Engineer: This site on a bacterial type II toxin-antitoxin RelE/ParE family toxin mixes greasy helical surface with charged and polar groups. How does a nanobody cover the first while satisfying the second?

The target sequence is: MSYQILFFNKSVQKEIEAWPIGINASFVRITEQIVISGPNLGLPYTRPFGDGLFEIRARGAEGIGRAFFCCLVDRKVVILHGFIKKRQATPIKELKLARKRLKEITP

The starting nanobody is: QVQLVESGGGMVQPGGSLRLSCAASGFPFNMYAMSWVRRAPGKGPEWVSVILAFIWATSYADSVEGRFTISRDNAKNTLYLQMNSLKPEDTALYYCARNGPFSYGNDFAYWGQGTQVTVSS

Backbone model:
């Protein structure tokens, strides 16, 4: 496997693990593809958010899970923050948390 | 509760073959990467192989690549390890392990009791 999936902390991992089953399965498929092919999958699966931040979009029957991630050296993908959102633009709170965590793990 | 039960171990001569099985229950087997890990006498755990949940891509430790084949049957909730061209160095207690959520390397949350493989002339 070319890439490694890491989580900012155990809380992020547990929160995403608790997503509804269809969204969870979508996230597993996307992260498996990232491990094999790298994180630049493109829409509808991933997209850039600027300044080193990216988003995974895990779609299931229950809705869409969104997970912000960054890439570190040595082919590491770090999942910084995940949430289920019903609609509209990304809440400012969720984006701010992801960007704060990005700064904490990048020089 | 997560349960992993290995079977198929035994004693074989060098060059022989064995097929290990692992019966899984208590979790959605088809959503997790699964691994084989072994522990030789007097040594710590050594990762052997992993198979992914959806894509079924596989990876092997260098010491077993070309000789061992990992596979899974999601309909039977069963993980397999086909071991060919066995060597005395393969003697170990072999464990079935469930990788952590969204983990595809050597991060293992649950293990079985293990099945003994002994390769001796």
């Amino acid at each position: 496997m070319s890439y490694q999936i890491l989580f900012f902390n155990k809380s992020v991992q547990k929160e995403i693990e608790a997503w509804p089953i269809g969204i969870n399965a979508s996230f597993v498929r996307i992260t498996e593809q990232i491990v094999i092919s790298g994180p630049n999958l493109g829409l509808p699966y991933t997209r850039p958010f600027g300044d080193g931040l990216f988003e995974i979009r895990a779609r299931g029957a229950e809705g869409i899970g969104r997970a912000f991630f960054c890439c570190l050296v040595d082919r590491k993908v770090v999942i910084l923050h995940g949430f289920i959102k019903k609609r509209q633009a990304t809440p400012i709170k969720e984006l701010k948390l992801a960007r704060k965590r990005l700064k904490e793990i990048t020089p | 509760q997560v349960q992993l039960v290995e079977s198929g171990g035994g004693m074989v001569q060098p060059g022989g073959s064995l097929r290990l099985s692992c019966a899984a229950s208590g979790f959605p087997f088809n959503m997790y990467a699964m691994s084989w890990v072994r522990r030789a006498p007097g040594k710590g755990p050594e990762w052997v192989s992993v198979i992914l949940a959806f894509i079924w891509a596989t990876s092997y430790a260098d010491s077993v690549e070309g000789r061992f084949t990992i596979s899974r049957d999601n309909a039977k909730n069963t993980l397999y390890l086909q071991m060919n061209s066995l060597k005395p160095e393969d003697t170990a207690l072999y464990y079935c392990a469930r990788n952590g959520p969204f983990s595809y390397g050597n991060d293992f949350a649950y293990w079985g009791q293990g099945t003994q493989v002994t390769v001796s002339s």

Analyst: Every structure and binding effect here is computed, not measured. Numbering runs sequentially along each chain, without an antibody scheme. Initially, the binder's CDR1 lies against target I21, N24 and A25, CDR2 surrounds target E32, and CDR3 lays aromatic rings on a patch including target F7, F27 and V35.

Engineer: Is the binder's P101L variant worth synthesizing if my goal is tighter binding, as predicted?

Analyst: Yes, likely worth it on the predictions, and it becomes the working design. This CDR3 position loses a backbone hydrogen bond to target Q13, keeps touching target E17 and reaches target V28. Leucine's longer nonpolar side chain may repay the lost bond.

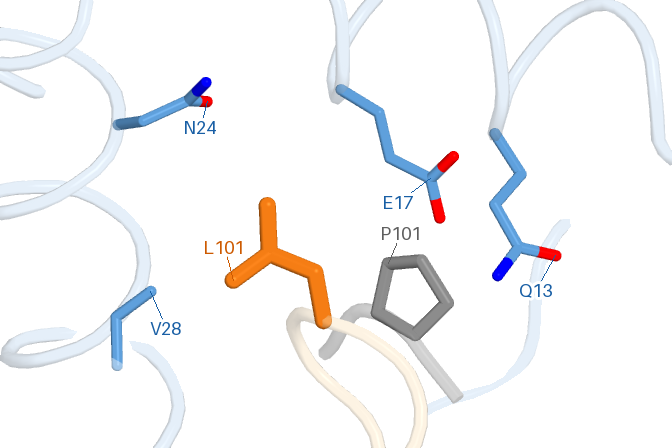
P101L, with the old side chain gray, the new one orange, and target Q13, E17, N24 and V28 blue. Dashes in these pictures mark polar contacts in a single prediction; some don't hold up in repeat predictions, and the text doesn't count them.

Engineer: Does I55T hurt or help predicted binding?

Analyst: It is predicted to help, and is kept. In CDR2, threonine gives up contact with target Q33 but still touches I36, and adds a side-chain hydrogen bond to target E32 alongside the backbone one. A hydroxyl plausibly suits that carboxylate better than a hydrocarbon does.

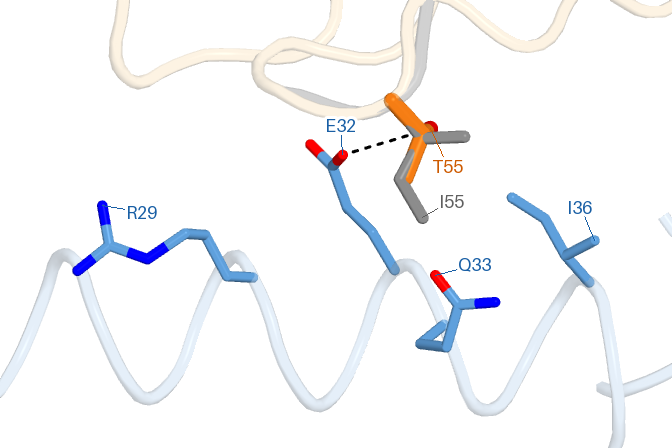
I55T beside target R29, E32, Q33 and I36.

Engineer: Is T55D+F102L+Y104L predicted to bind more weakly than the working design, or more strongly?

Analyst: Far more weakly, as modelled, with no reliable bound structure. Aspartate may repel target E32, while the CDR3 leucines remove rings that covered target F7, F27 and V35. No single substitution can be blamed.

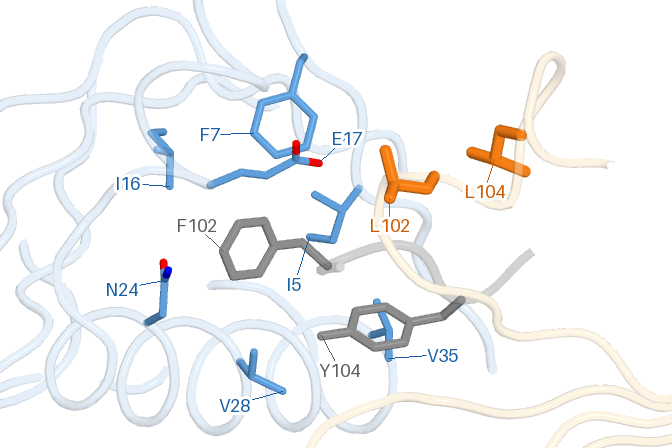
F102L and Y104L overlaid on the earlier pose, near target I5, F7, V28 and V35.

Engineer: Is T55S+W56G+F102Y expected to hold the target more tightly?

Analyst: Seemingly yes, by prediction, and all three carry forward. Binder Y102 keeps the ring's packing and adds a hydrogen bond to target N24. Binder S55 still bonds to target E32 but leaves I36, and binder L101 loses target V28. CDR2 position 56 makes no steady contact either way. The new bond may contribute, but is not isolated here.

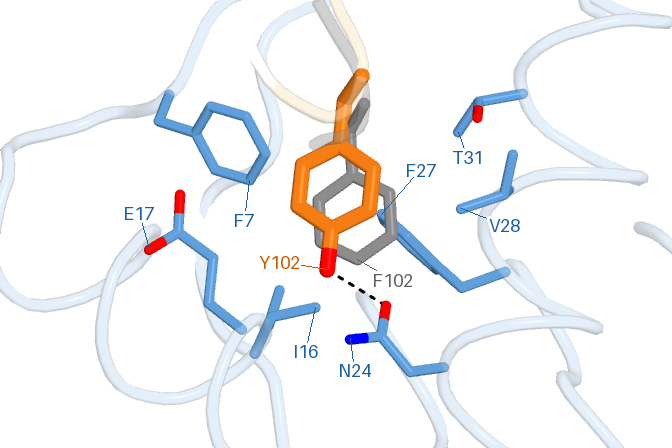
F102Y among target F7, I16, E17, N24, F27 and V28.

Engineer: Is L52Y harmful or helpful to the complex?

Analyst: Very harmful, in the model. This CDR2 residue trades target M1 for V35 while staying against E32 and I36. A bulky, polar-tipped ring may fit poorly where leucine sits.

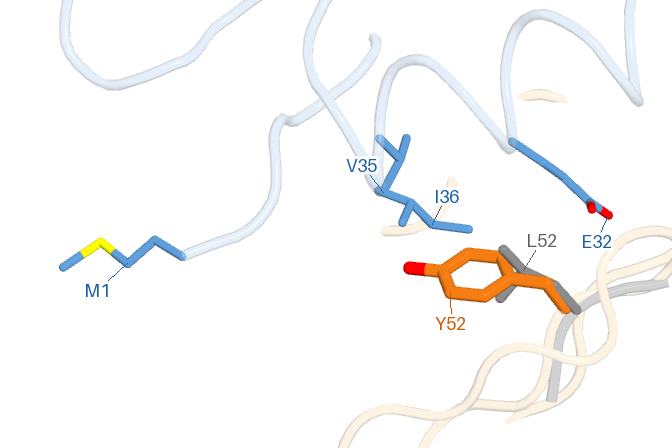
L52Y beside target M1, E32, V35 and I36.

Engineer: Is S59N predicted to be affinity-enhancing, affinity-reducing or neutral?

Analyst: Neutral, as computed, so serine stays. In CDR2, serine only grazes target M1, whereas asparagine rests against it. That extra contact apparently adds little.

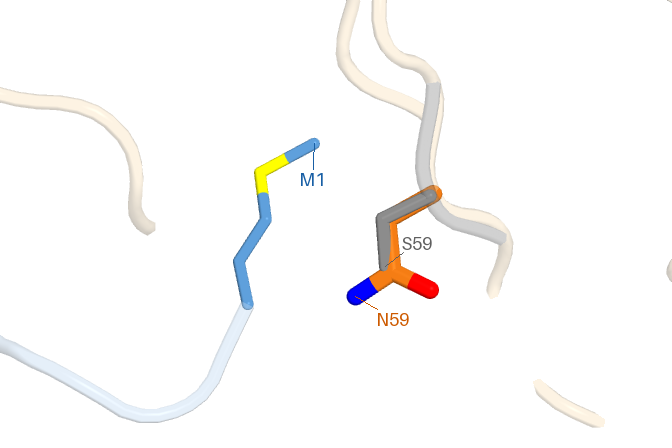
S59N beside target M1.

Engineer: Is N99G+Y102F+Y104F worth making, judging by its predicted binding?

Analyst: No, it is predicted to bind far worse, and its placement is uncertain. These CDR3 substitutions remove the hydroxyls that bond to target N24, T31 and the V28 backbone. Binder N99 has no steady target contact, though glycine could loosen the loop. The effects cannot be separated.

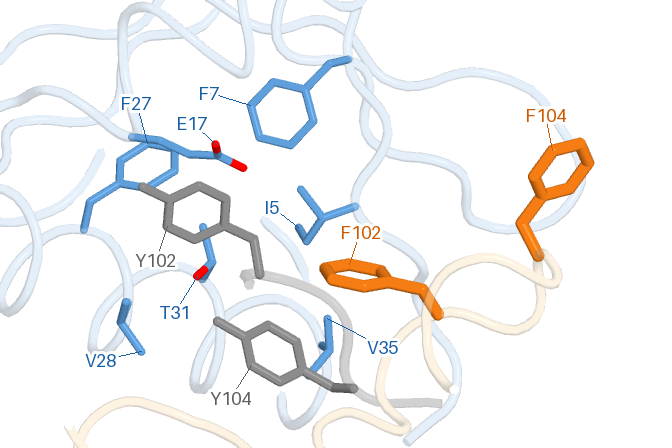
Y102F and Y104F overlaid on the earlier pose, near target F7, F27, V28 and T31.

Engineer: Does M31I+L52F+G56L hurt or help?

Analyst: It hurts predicted binding. In CDR1, isoleucine keeps only target A25, losing I21 and N24, although binder P28 picks up I21. Binder F52 adds target V35, and binder L56 finds no lasting partner. Losing methionine's reach may matter, but the substitutions come together.

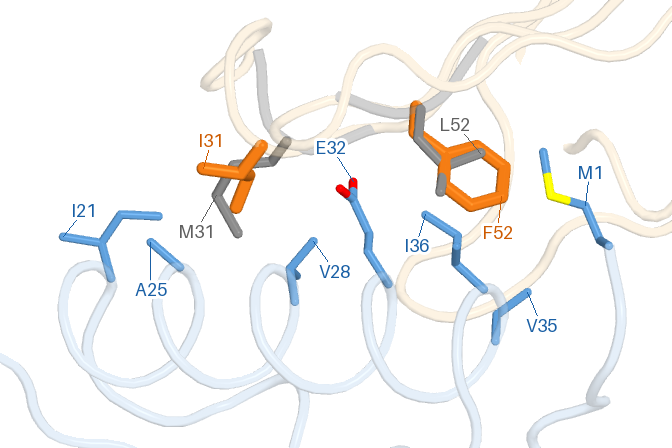
L52F and M31I with target M1, I21, A25, E32, V35 and I36.

Engineer: Is S55R expected to bind more weakly or more strongly?

Analyst: Much more weakly, by prediction. Arginine bonds to target Q33, but serine's bonds to target E32 vanish. Binder L52 also loses target M1, and binder F54 its packing against target E32. Opposite charge apparently cannot replace a small, well-placed donor.

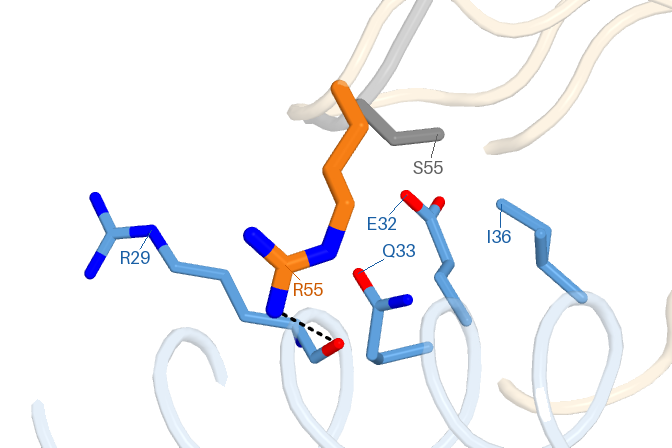
S55R beside target R29, E32, Q33 and I36.

Engineer: Is M31Y+S55P+Y104F predicted to hold on more tightly?

Analyst: Seemingly not; its modelled grip loosens greatly, leaving no dependable structure. Proline lacks the backbone NH and hydroxyl that serine offers target E32. Phenylalanine cannot hydrogen-bond to target T31, and tyrosine may crowd methionine's site. Any of these could contribute.

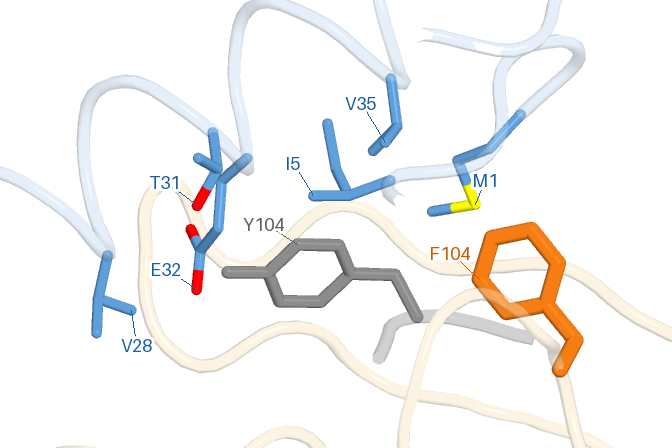
Y104F overlaid on the earlier pose, near target V28, T31, E32 and V35.

Engineer: Is M31Y+L52F+Y102F harmful or helpful?

Analyst: It is expected to be very harmful, and no clear binding arrangement emerges. Rings replace flexible side chains beside target A25 and I36, and the hydroxyl bonded to target N24 goes. Crowding plus a lost bond is one possible explanation.

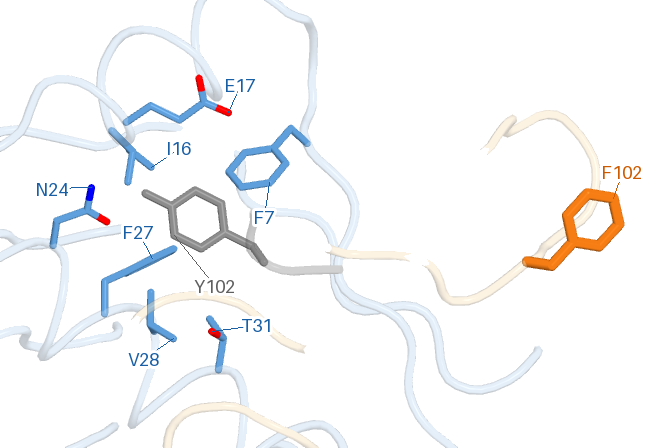
Y102F overlaid on the earlier pose, near target F7, I16, N24 and F27.

Engineer: How would you classify L101H for predicted affinity?

Analyst: Affinity-reducing, as computed. Both side chains touch target E17, and binder Y102 even gains packing against target N24, so the contacts do not explain the decline.

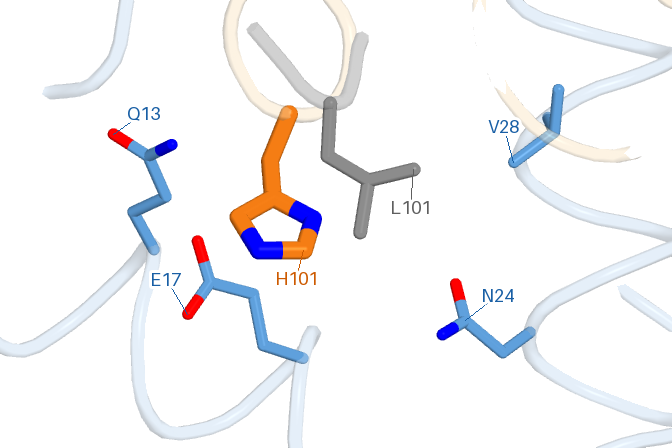
L101H beside target Q13, E17, N24 and V28.

Engineer: Is S55T worth synthesizing for a tighter predicted complex?

Analyst: Probably not; predicted binding looks unchanged, so serine stays. Threonine keeps the bonds to target E32 and regains contact with target I36. The shared hydroxyl seems to matter more than the extra methyl.

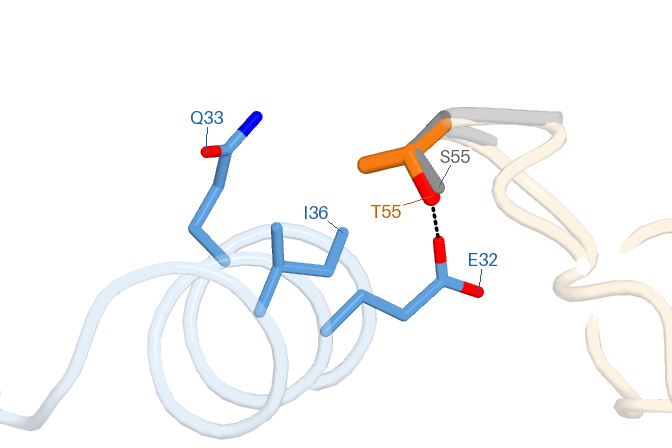
S55T beside target E32, Q33 and I36.

Engineer: Does M31T hurt or help?

Analyst: It hurts badly in the prediction, and the binder cannot be placed reliably. Methionine spans target I21, N24 and A25, which short, polar threonine probably cannot do.

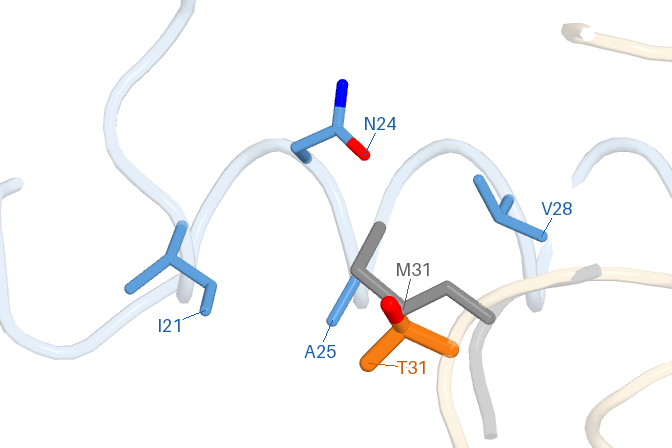
M31T with target I21, N24, A25 and V28.

Engineer: Would L52Q make computed binding weaker or stronger?

Analyst: Far weaker, most likely, and the model offers no trustworthy complex. Leucine lies against target M1, E32 and I36, where a polar amide may be a poor partner for the hydrocarbon surfaces.

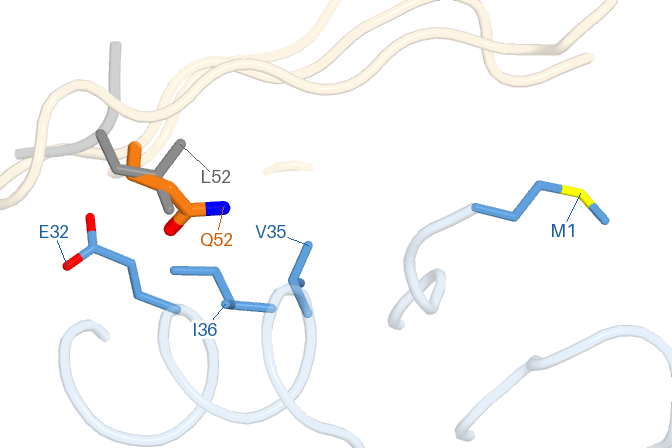
L52Q with target M1, E32, V35 and I36.

Engineer: Is A53K+F54W+Y104H expected to grip more tightly?

Analyst: Seemingly not; its predicted grip loosens sharply, with no settled orientation. In CDR2, A53 and F54 bond through their backbones to target E32, and F54 covers target A25, V28 and R29. Larger residues may disrupt that fit, while histidine may miss tyrosine's bonds to target V28 and T31. Their separate shares are unknown.

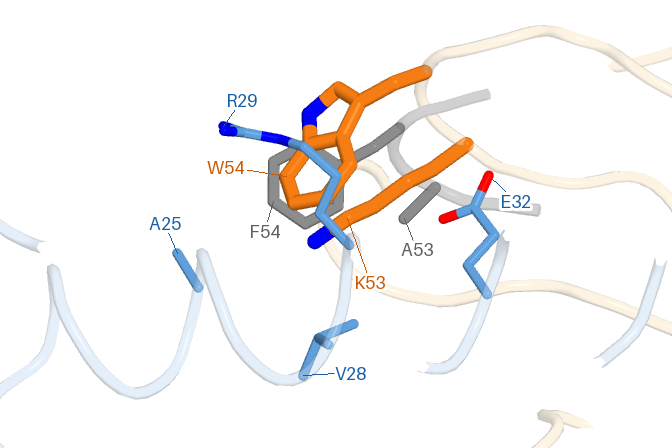
F54W and A53K with target A25, V28, R29 and E32.

Engineer: Which design comes out best overall?

Analyst: The one carrying I55S+W56G+P101L+F102Y. It is predicted to bind far better than the start, with moderate confidence in its interface.

Its sequence is: QVQLVESGGGMVQPGGSLRLSCAASGFPFNMYAMSWVRRAPGKGPEWVSVILAFSGATSYADSVEGRFTISRDNAKNTLYLQMNSLKPEDTALYYCARNGLYSYGNDFAYWGQGTQVTVSS

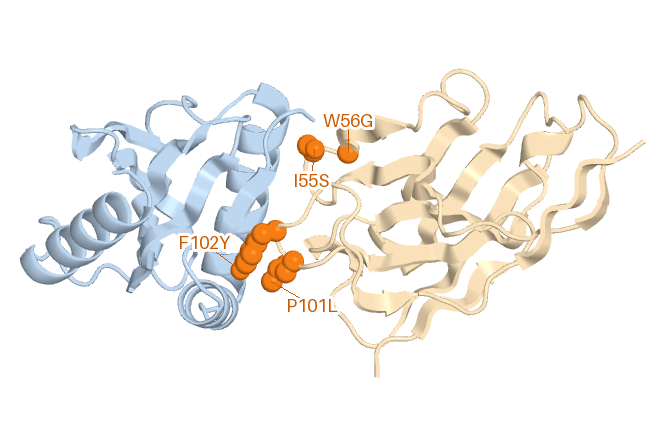
The final complex, with the target pale blue, the binder pale orange and side chains differing from the start as orange spheres.

Engineer: What does this target want from a binder?

Analyst: The predictions favor hydrogen bonds to target E32 from the binder's backbone at 53 to 55, plus a small hydroxyl residue, serine or threonine, at 55. Around these, they favor nonpolar packing from binder M31, L52, F54 and L101. Tyrosines at binder 102 and 104 cover greasy surface while bonding to target N24, T31 and the V28 backbone, although they and F54 are only varied alongside other positions. The substitutions to avoid are threonine at 31, tyrosine or glutamine at 52, arginine at 55 and histidine at 101, along with combinations that strip the CDR3 rings or their hydroxyls.